Q: The target is V-type ATP synthase subunit F from the TACK group: MGTSLRVSKGTIAVVGDETFVLGFRVAGAKKYFVVDVSAPEGVLKNELAQIFNSIYNDPDINLVIVHDALKSIVDKIRRALTHPLVIYVPDIKTASKMDVKEYYSSLIRRYLGISLELR

The starting design is a 90-residue minibinder: DDQEKESALIQLLLAFRFLVFLYKQSKSRKIKKKLLAQISAVAAGFEKIADDDDDDEIEFLEADEDASDEDIDKQFKEFLEAFKRYFSRQ

Modelled complex:
Amino acid sequence: MGTSLRVSKGTIAVVGDETFVLGFRVAGAKKYFVVDVSAPEGVLKNELAQIFNSIYNDPDINLVIVHDALKSIVDKIRRALTHPLVIYVPDIKTASKMDVKEYYSSLIRRYLGISLELR
Amino acid sequence: DDQEKESALIQLLLAFRFLVFLYKQSKSRKIKKKLLAQISAVAAGFEKIADDDDDDEIEFLEADEDASDEDIDKQFKEFLEAFKRYFSRQ
């Protein structure tokens, strides 16, 4: 019972701070980019712009895992392309100590515009 | 080593739950198609890491251009059930 599906193949790229990247590197990710997620926005914007240019020039990358602290900047600089897919992943401190209900409640308020923006 | 791997798996699991939550809240087919691809990709990444696969290549599924709302929702339910079964203990 299939749907009309296509397979997308490629490799994973990871963007985050050293600890975030290390976890995915140990797990087998071979393409990674390290930034200081607490750096000032202007510094991050310049670094992330260069990183995403490198990612867009690599045709093998089909998924980019990004530390969720970088979302507001990355959403401004990434291209409106279907690939690579970009997902935002919380760091381990958030994952292990976050009140899951409060975390999702705050994300609902921030992501309410997804359907409006993609219209 | 094992601690870092577990950390990555937990982070992907939370991302999966968040994307599923957004999918359930969405009314837009365009947004659902995007979320479905992201959900499939996170699940593929999770399985690759959990199975300790040295290859860094993943495969994930996307809905075709003309996939109907029913096709998209059906595939979402299949991913959700498959993922739940993977983590259910009996």
């Amino acid at each position: 019972m299939g749907t009309s599906l296509r397979v997308s193949k490629g490799t994973i790229a990871v963007v985050g701070d050293e600890t975030f990247v290390l976890g995915f590197r140990v797990a087998g990710a071979k393409k990674y980019f390290v930034v200081d997620v607490s750096a000032p926005e202007g510094v991050l914007k310049n670094e992330l712009a260069q990183i995403f240019n490198s990612i867009y020039n690599d045709p093998d990358i089909n998924l980019v895992i990004v530390h969720d602290a970088l979302k507001s900047i990355v959403d401004k600089i990434r291209r409106a392309l279907t690939h690579p897919l970009v997902i935002y992943v919380p760091d381990i401190k958030t994952a292990s100590k976050m009140d899951v209900k409060e975390y999702y409640s705050s994300l609902i308020r921030r992501y309410l515009g997804i359907s409006l923006e993609l219209r | 080593d094992d601690q870092e791997k577990e950390s990555a798996l937990i982070q992907l699991l939370l991302a999966f739950r968040f994307l599923v939550f957004l999918y359930k809240q969405s009314k837009s087919r365009k947004i659902k198609k995007k979320l479905l691809a992201q959900i499939s990709a996170v699940a593929a990444g999770f399985e690759k890491i959990a199975d300790d696969d040295d290859d860094d290549e993943i495969e994930f599924l996307e809905a075709d251009e003309d996939a109907s709302d029913e096709d998209i929702d059906k595939q979402f339910k299949e991913f959700l059930e498959a993922f739940k079964r993977y983590f259910s203990r009996q």

How does it sit?

A: Its strand pairs with the target's R6 to G10 stretch. Its first helix lies against target F24, P90, I92 and Y104, its second meets L63, L85 and I87, and its third reaches L5. All structures here are computed models, and the outcomes are predictions drawn from them, not measurements.

Q: What about binder substitutions L to I at position 22 and E to Q at 59?

A: L22, in the first helix, has no steady partner; E59, in the strand, touches target V7 and forms a salt bridge with K9. The candidate is predicted to bind worse and has no reliable placement. Losing the charge pair may contribute.

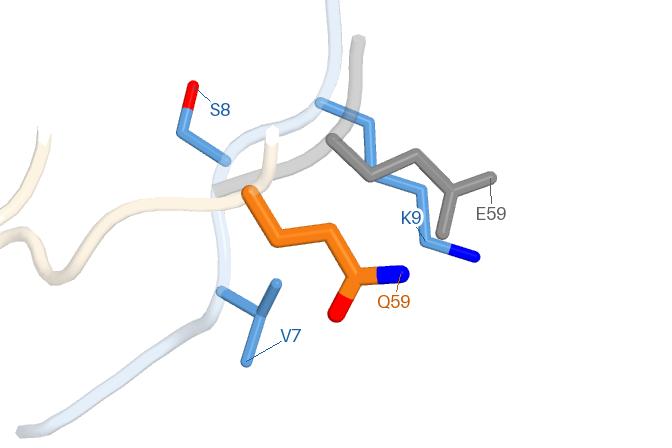
E to Q at 59 near target V7 and K9, with the old side chain gray, the new orange and target residues blue. Dashes in these pictures mark polar contacts in a single prediction; only those that persist from model to model count as bonds in the text.

Q: And E to Q at 62 with Q to K at 75?

A: E62 pairs backbones with target R6, touches S8 and hydrogen-bonds to H83; Q75, in the third helix, meets target L5. Predicted binding is worse, with a model too uncertain to say why.

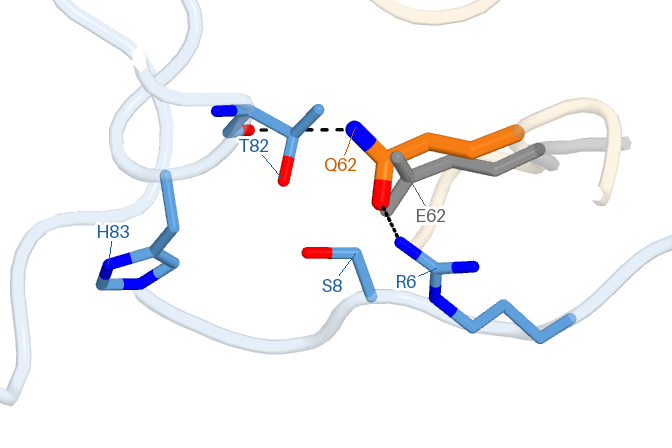
E to Q at 62 beside target R6, S8 and H83.

Q: Q to M at 11 with F to W at 18?

A: In the first helix, Q11 touches target F20, V89, D91 and I92 and hydrogen-bonds to P90's backbone; F18 meets target Y104 and L107. This pair is expected to bind worse, without a dependable pose. Methionine's inability to make that bond may matter.

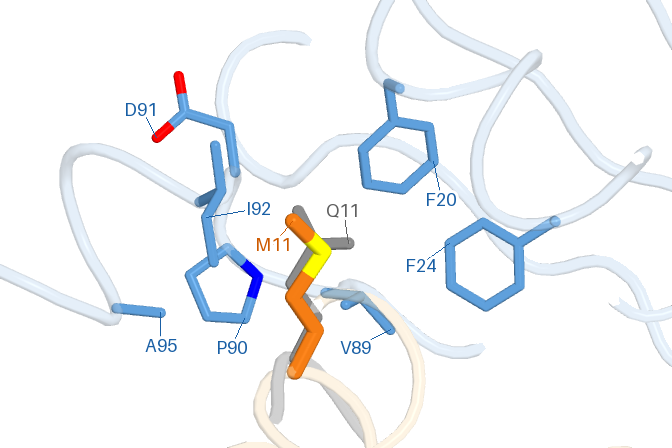
Q to M at 11 on the earlier pose, near target F20, P90 and I92.

Q: A to R at 8 alone?

A: A8, in the first helix, rests against target F24. Modelled binding gets worse and the placement is unclear. Arginine is probably too bulky here.

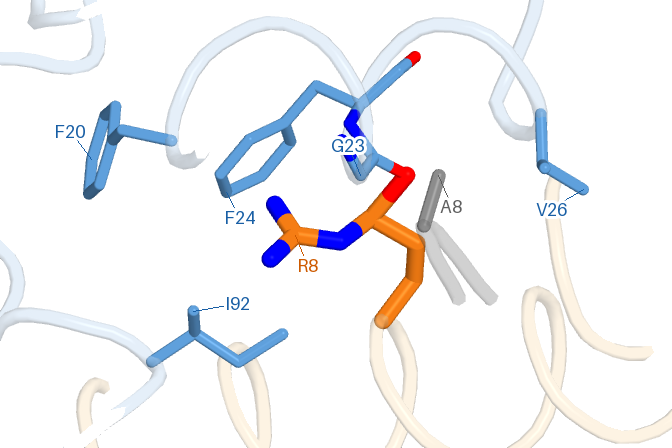
A to R at 8 near target G23 and F24.

Q: Q to A at 11 with D to E at 71?

A: Q11 bonds to target P90, while D71, in the third helix, grazes target S4. The prediction is worse binding, with no settled pose. Trimming the well-connected glutamine is the likelier cause.

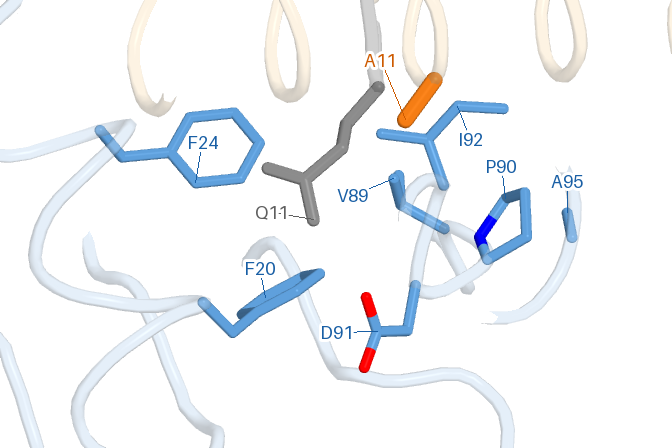
Q to A at 11 near target P90 and I92.

Q: F to Y at 60?

A: F60, in the strand, pairs backbones with target S8 and lies against N62 and L85. The candidate is predicted to bind far better and becomes the best design so far. Tyrosine keeps those contacts and adds a hydrogen bond to target N62's backbone, so its hydroxyl likely explains the gain. Binder Q11 also moves its bond from target P90 to I92.

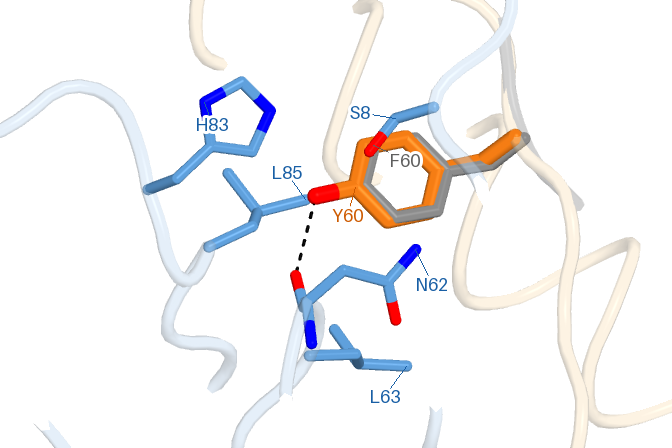
F to Y at 60 on the new pose, with target S8, N62 and L85.

Q: Keeping Y60, what of F to L at 46 and E to Y at 59?

A: F46, in the second helix, skims target Y104; E59 touches target V7 and K9. Computed binding is far worse, and no trustworthy pose emerges. Removing an acid beside that lysine may hurt.

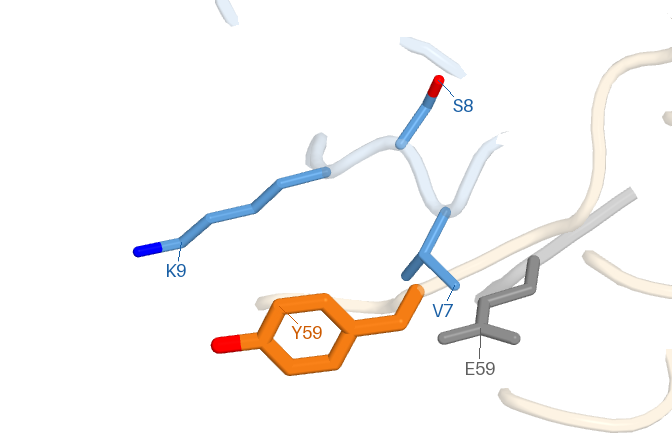
E to Y at 59 beside target V7 and K9.

Q: I to F at 10 with E to R at 62?

A: I10, in the first helix, touches target I92, V100, Y103 and Y104; E62 meets target R6 and S8. This is predicted to bind worse. F10 retains only target I92, while R62 keeps the backbone pairing and turns to target T82. The lost helix packing may be responsible.

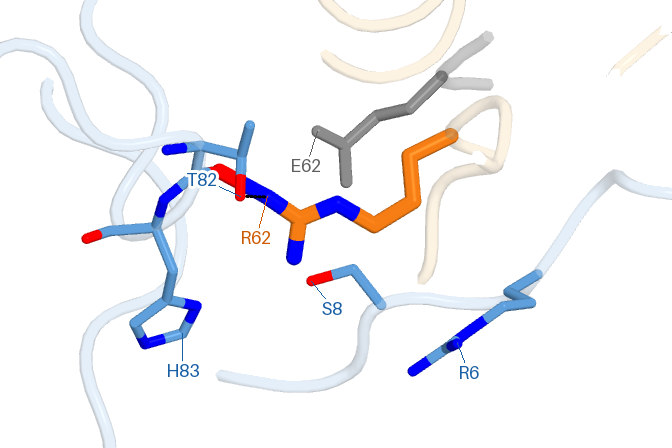
E to R at 62 with target R6, S8 and T82.

Q: A to L at 8?

A: A8 still sits against target F24. Leucine is expected to bind far worse, and cannot be placed reliably. Since charged and hydrophobic replacements both lose, space is probably the limit.

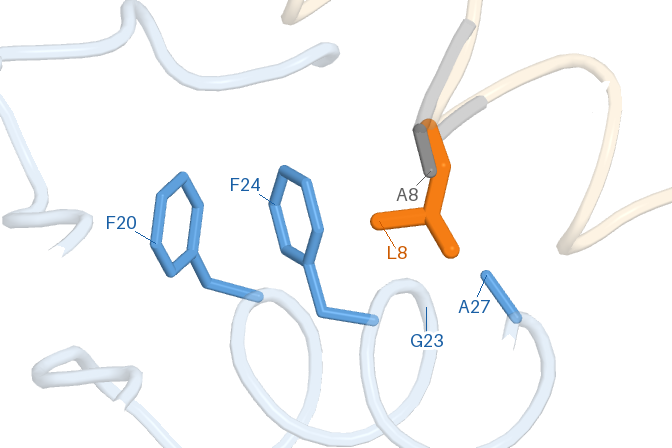
A to L at 8 on the earlier pose, near target F24 and A27.

Q: L to E at 13 with D to S at 64?

A: L13, in the first helix, touches target Y104 and L107. D64, in a loop, pairs backbones with target S4 and forms a salt bridge with R6. The models have this binding far worse. E13 has no steady contact, and S64 bonds to target T3 and S4 but loses the bridge. Either loss could matter.

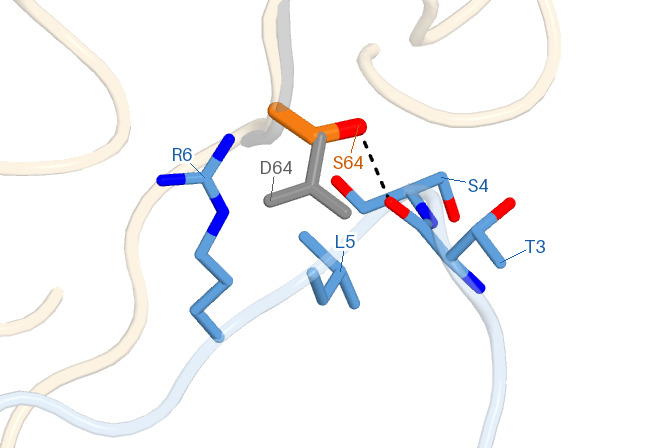
D to S at 64 on the new pose, with target T3, S4 and R6.

Q: L to F at 9 with Y to W at 60?

A: L9, in the first helix, brushes target Y104; Y60 bonds to target N62. Far worse binding is predicted, with an uncertain pose. Tryptophan lacks the hydroxyl and may be too large, though its effect is not isolated.

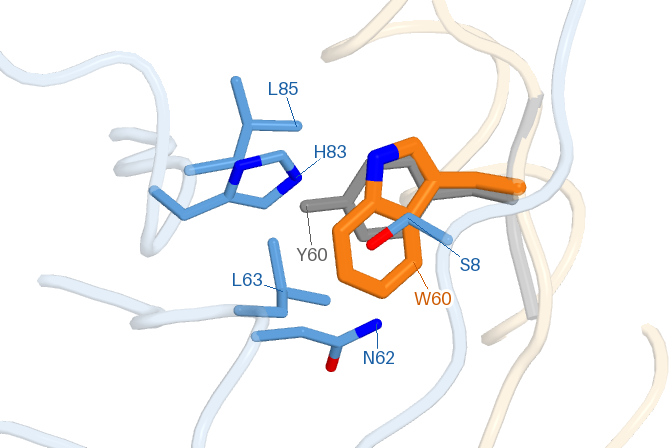
Y to W at 60 on the earlier pose, near target N62 and L85.

Q: L to V at 12 with F to W at 46?

A: L12, in the first helix, leans on target F24; F46 only skims target Y104. The candidate is modelled to bind far worse and finds no clear placement. Valine may fall short of its partner, or tryptophan may crowd its neighbours.

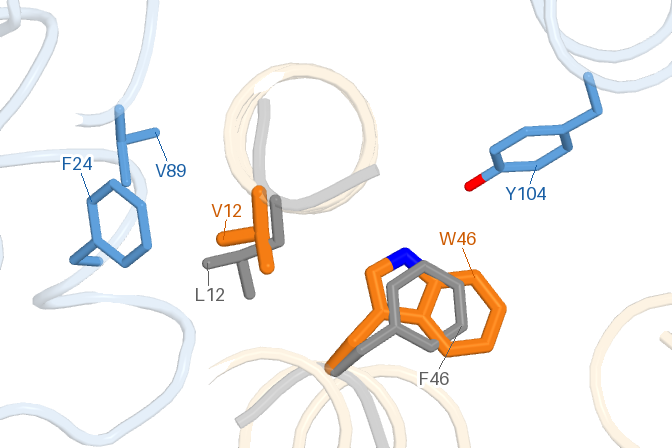
L to V at 12 and F to W at 46 on the earlier pose, with target F24, V89 and Y104.

Q: D to Y at 64 by itself?

A: D64 holds target S4 and R6. Predicted binding is far worse. Tyrosine spreads over target T3 to R6, but the salt bridge goes and the pose shifts, suggesting that added surface cannot replace the charge.

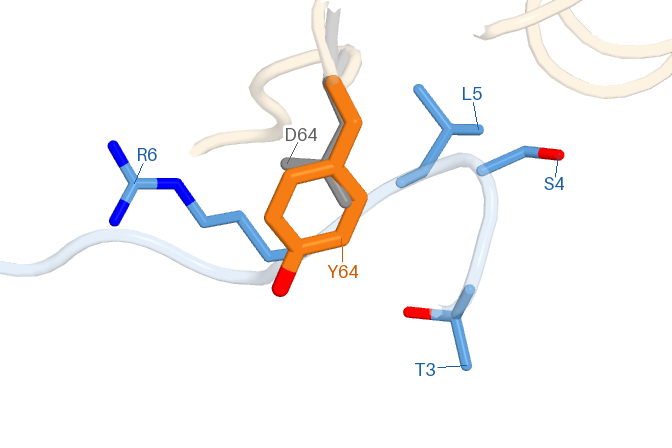
D to Y at 64 on the new pose, along target T3 to R6.

Q: L to Y at 19 with E to V at 62?

A: L19, in the first helix, has no lasting contact; E62 meets target R6 and S8. Together they are predicted to bind better, giving a new best design so far. Y19 reaches target I87 and hydrogen-bonds to Y88's backbone, while V62 keeps the pairing with target R6. The new bond or valine's preference for strands could each help.

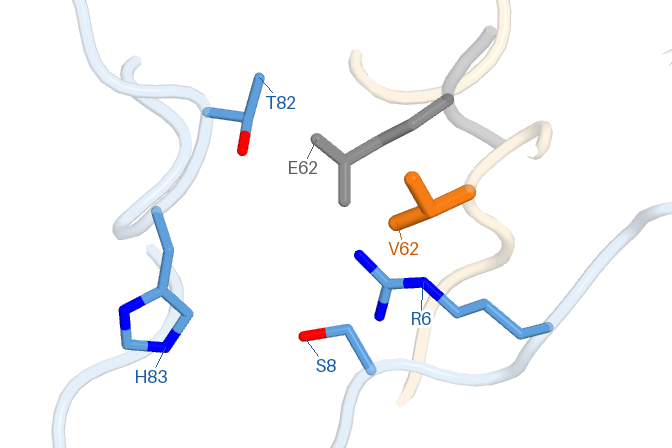
E to V at 62 beside target R6 and S8.

Q: From there, Q to A at 11 with E to K at 59?

A: Q11 touches target F20, P90 and D91 and bonds to I92; E59 lies by target V7 and K9. Expected binding is far worse. A11 makes only glancing contact, and K59 puts a positive charge near target K9. Both plausibly hurt.

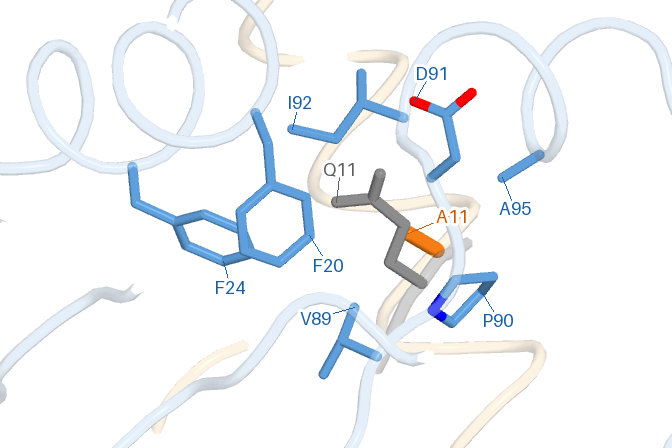
Q to A at 11 near target V89, P90 and I92.

Q: L to A at 12 with Y to F at 60?

A: L12 covers target F24, and Y60 bonds to target N62. This candidate is predicted to bind far worse. A12 loses steady contact, and F60 stays packed but lacks the hydroxyl's bond. The two losses may add up.

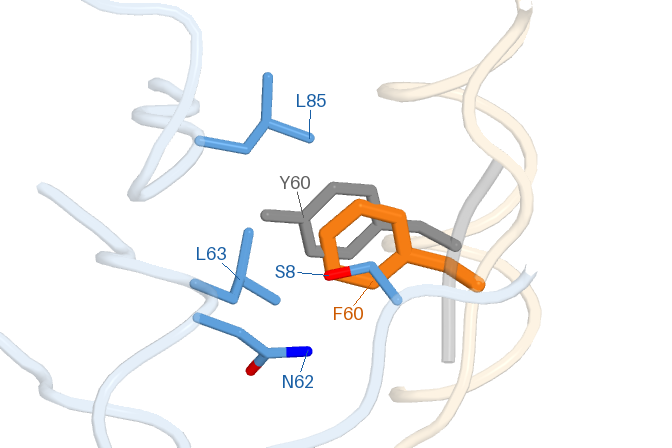
Y to F at 60 with target N62, L63 and L85.

Q: L to I at 13 with I to Q at 58?

A: L13 now just grazes target V100; I58, in the strand, pairs with target G10 and touches I12 and L63. Binding comes out far worse in the prediction. I13 has no steady partner and Q58 keeps its contacts, so these explain little. A polar amide may suit that hydrophobic patch poorly, and contacts with target F24 and I87 are lost elsewhere.

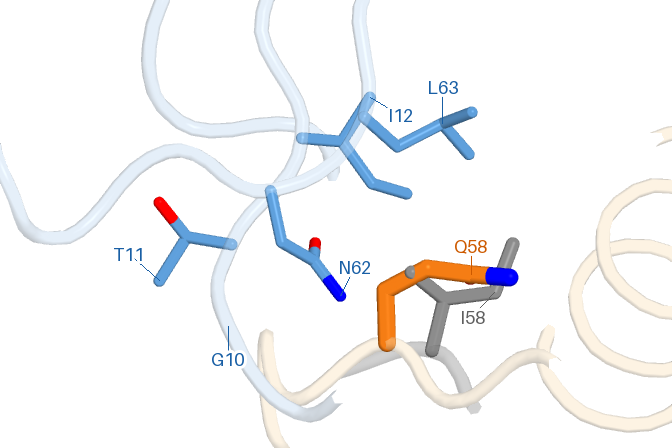
I to Q at 58 near target G10, I12 and L63.

Q: S to M at 7 with D to V at 55?

A: S7, in the first helix, touches target I92; D55, in a loop, brushes target G28. Better binding is predicted, and both substitutions are kept. M7 also reaches target K93, while V55 nestles against target I12 and A27 to A29, pairing backbones with A27. Added hydrophobic contact probably helps, though neither substitution is isolated.

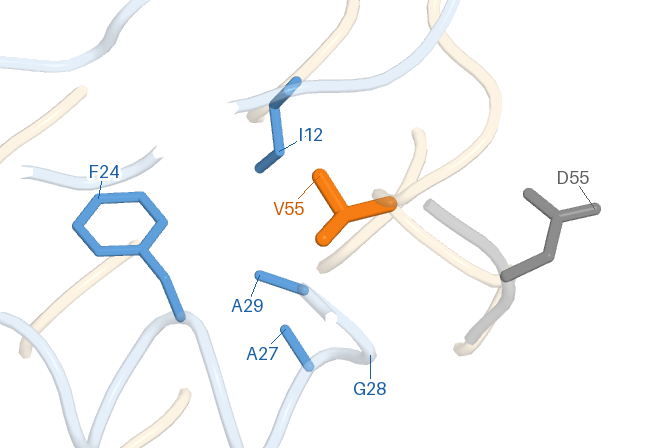
D to V at 55 on the new pose, with target I12, A27 and G28.

Q: Which design is best overall?

A: The one carrying M7, Y19, V55, Y60 and V62, which has a confidently modelled interface and is predicted to bind far better than the start: DDQEKEMALIQLLLAFRFYVFLYKQSKSRKIKKKLLAQISAVAAGFEKIADDDDVDEIEYLVADEDASDEDIDKQFKEFLEAFKRYFSRQ

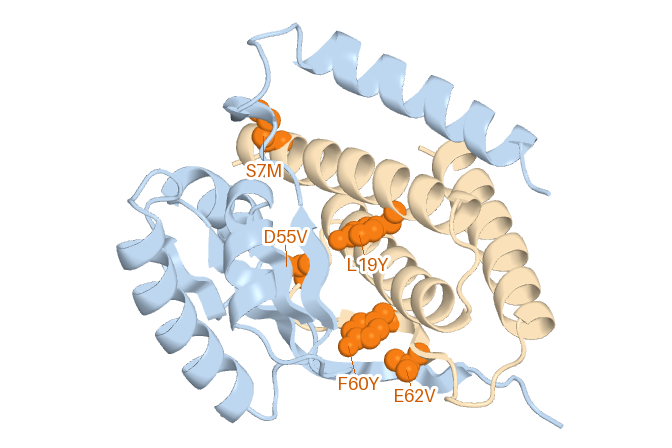
The final complex, target pale blue and binder pale orange, with changed side chains as orange spheres.

Q: What does this target want from a binder?

A: The predictions favor a strand paired along target R6 to G10, with hydrophobic isoleucine at binder position 58 and, most clearly, tyrosine at 60 bonding to target N62's backbone. They favor acids facing the target's basic residues: aspartate at 64 by R6 and, less certainly, glutamate at 59 by K9.

In the first helix, they favor small alanine at 8 and leucine at 12 against target F24, and glutamine at 11 bonding to the target's P90 to I92 loop. Binder Y19 with V62, and M7 with V55, are supported only as pairs.

They disfavor bulk at 8 and losing the acid at 64. Paired substitutions also argue against shortening 11 or 12, a polar residue at 58, a positive charge at 59, and giving up the hydroxyl at 60.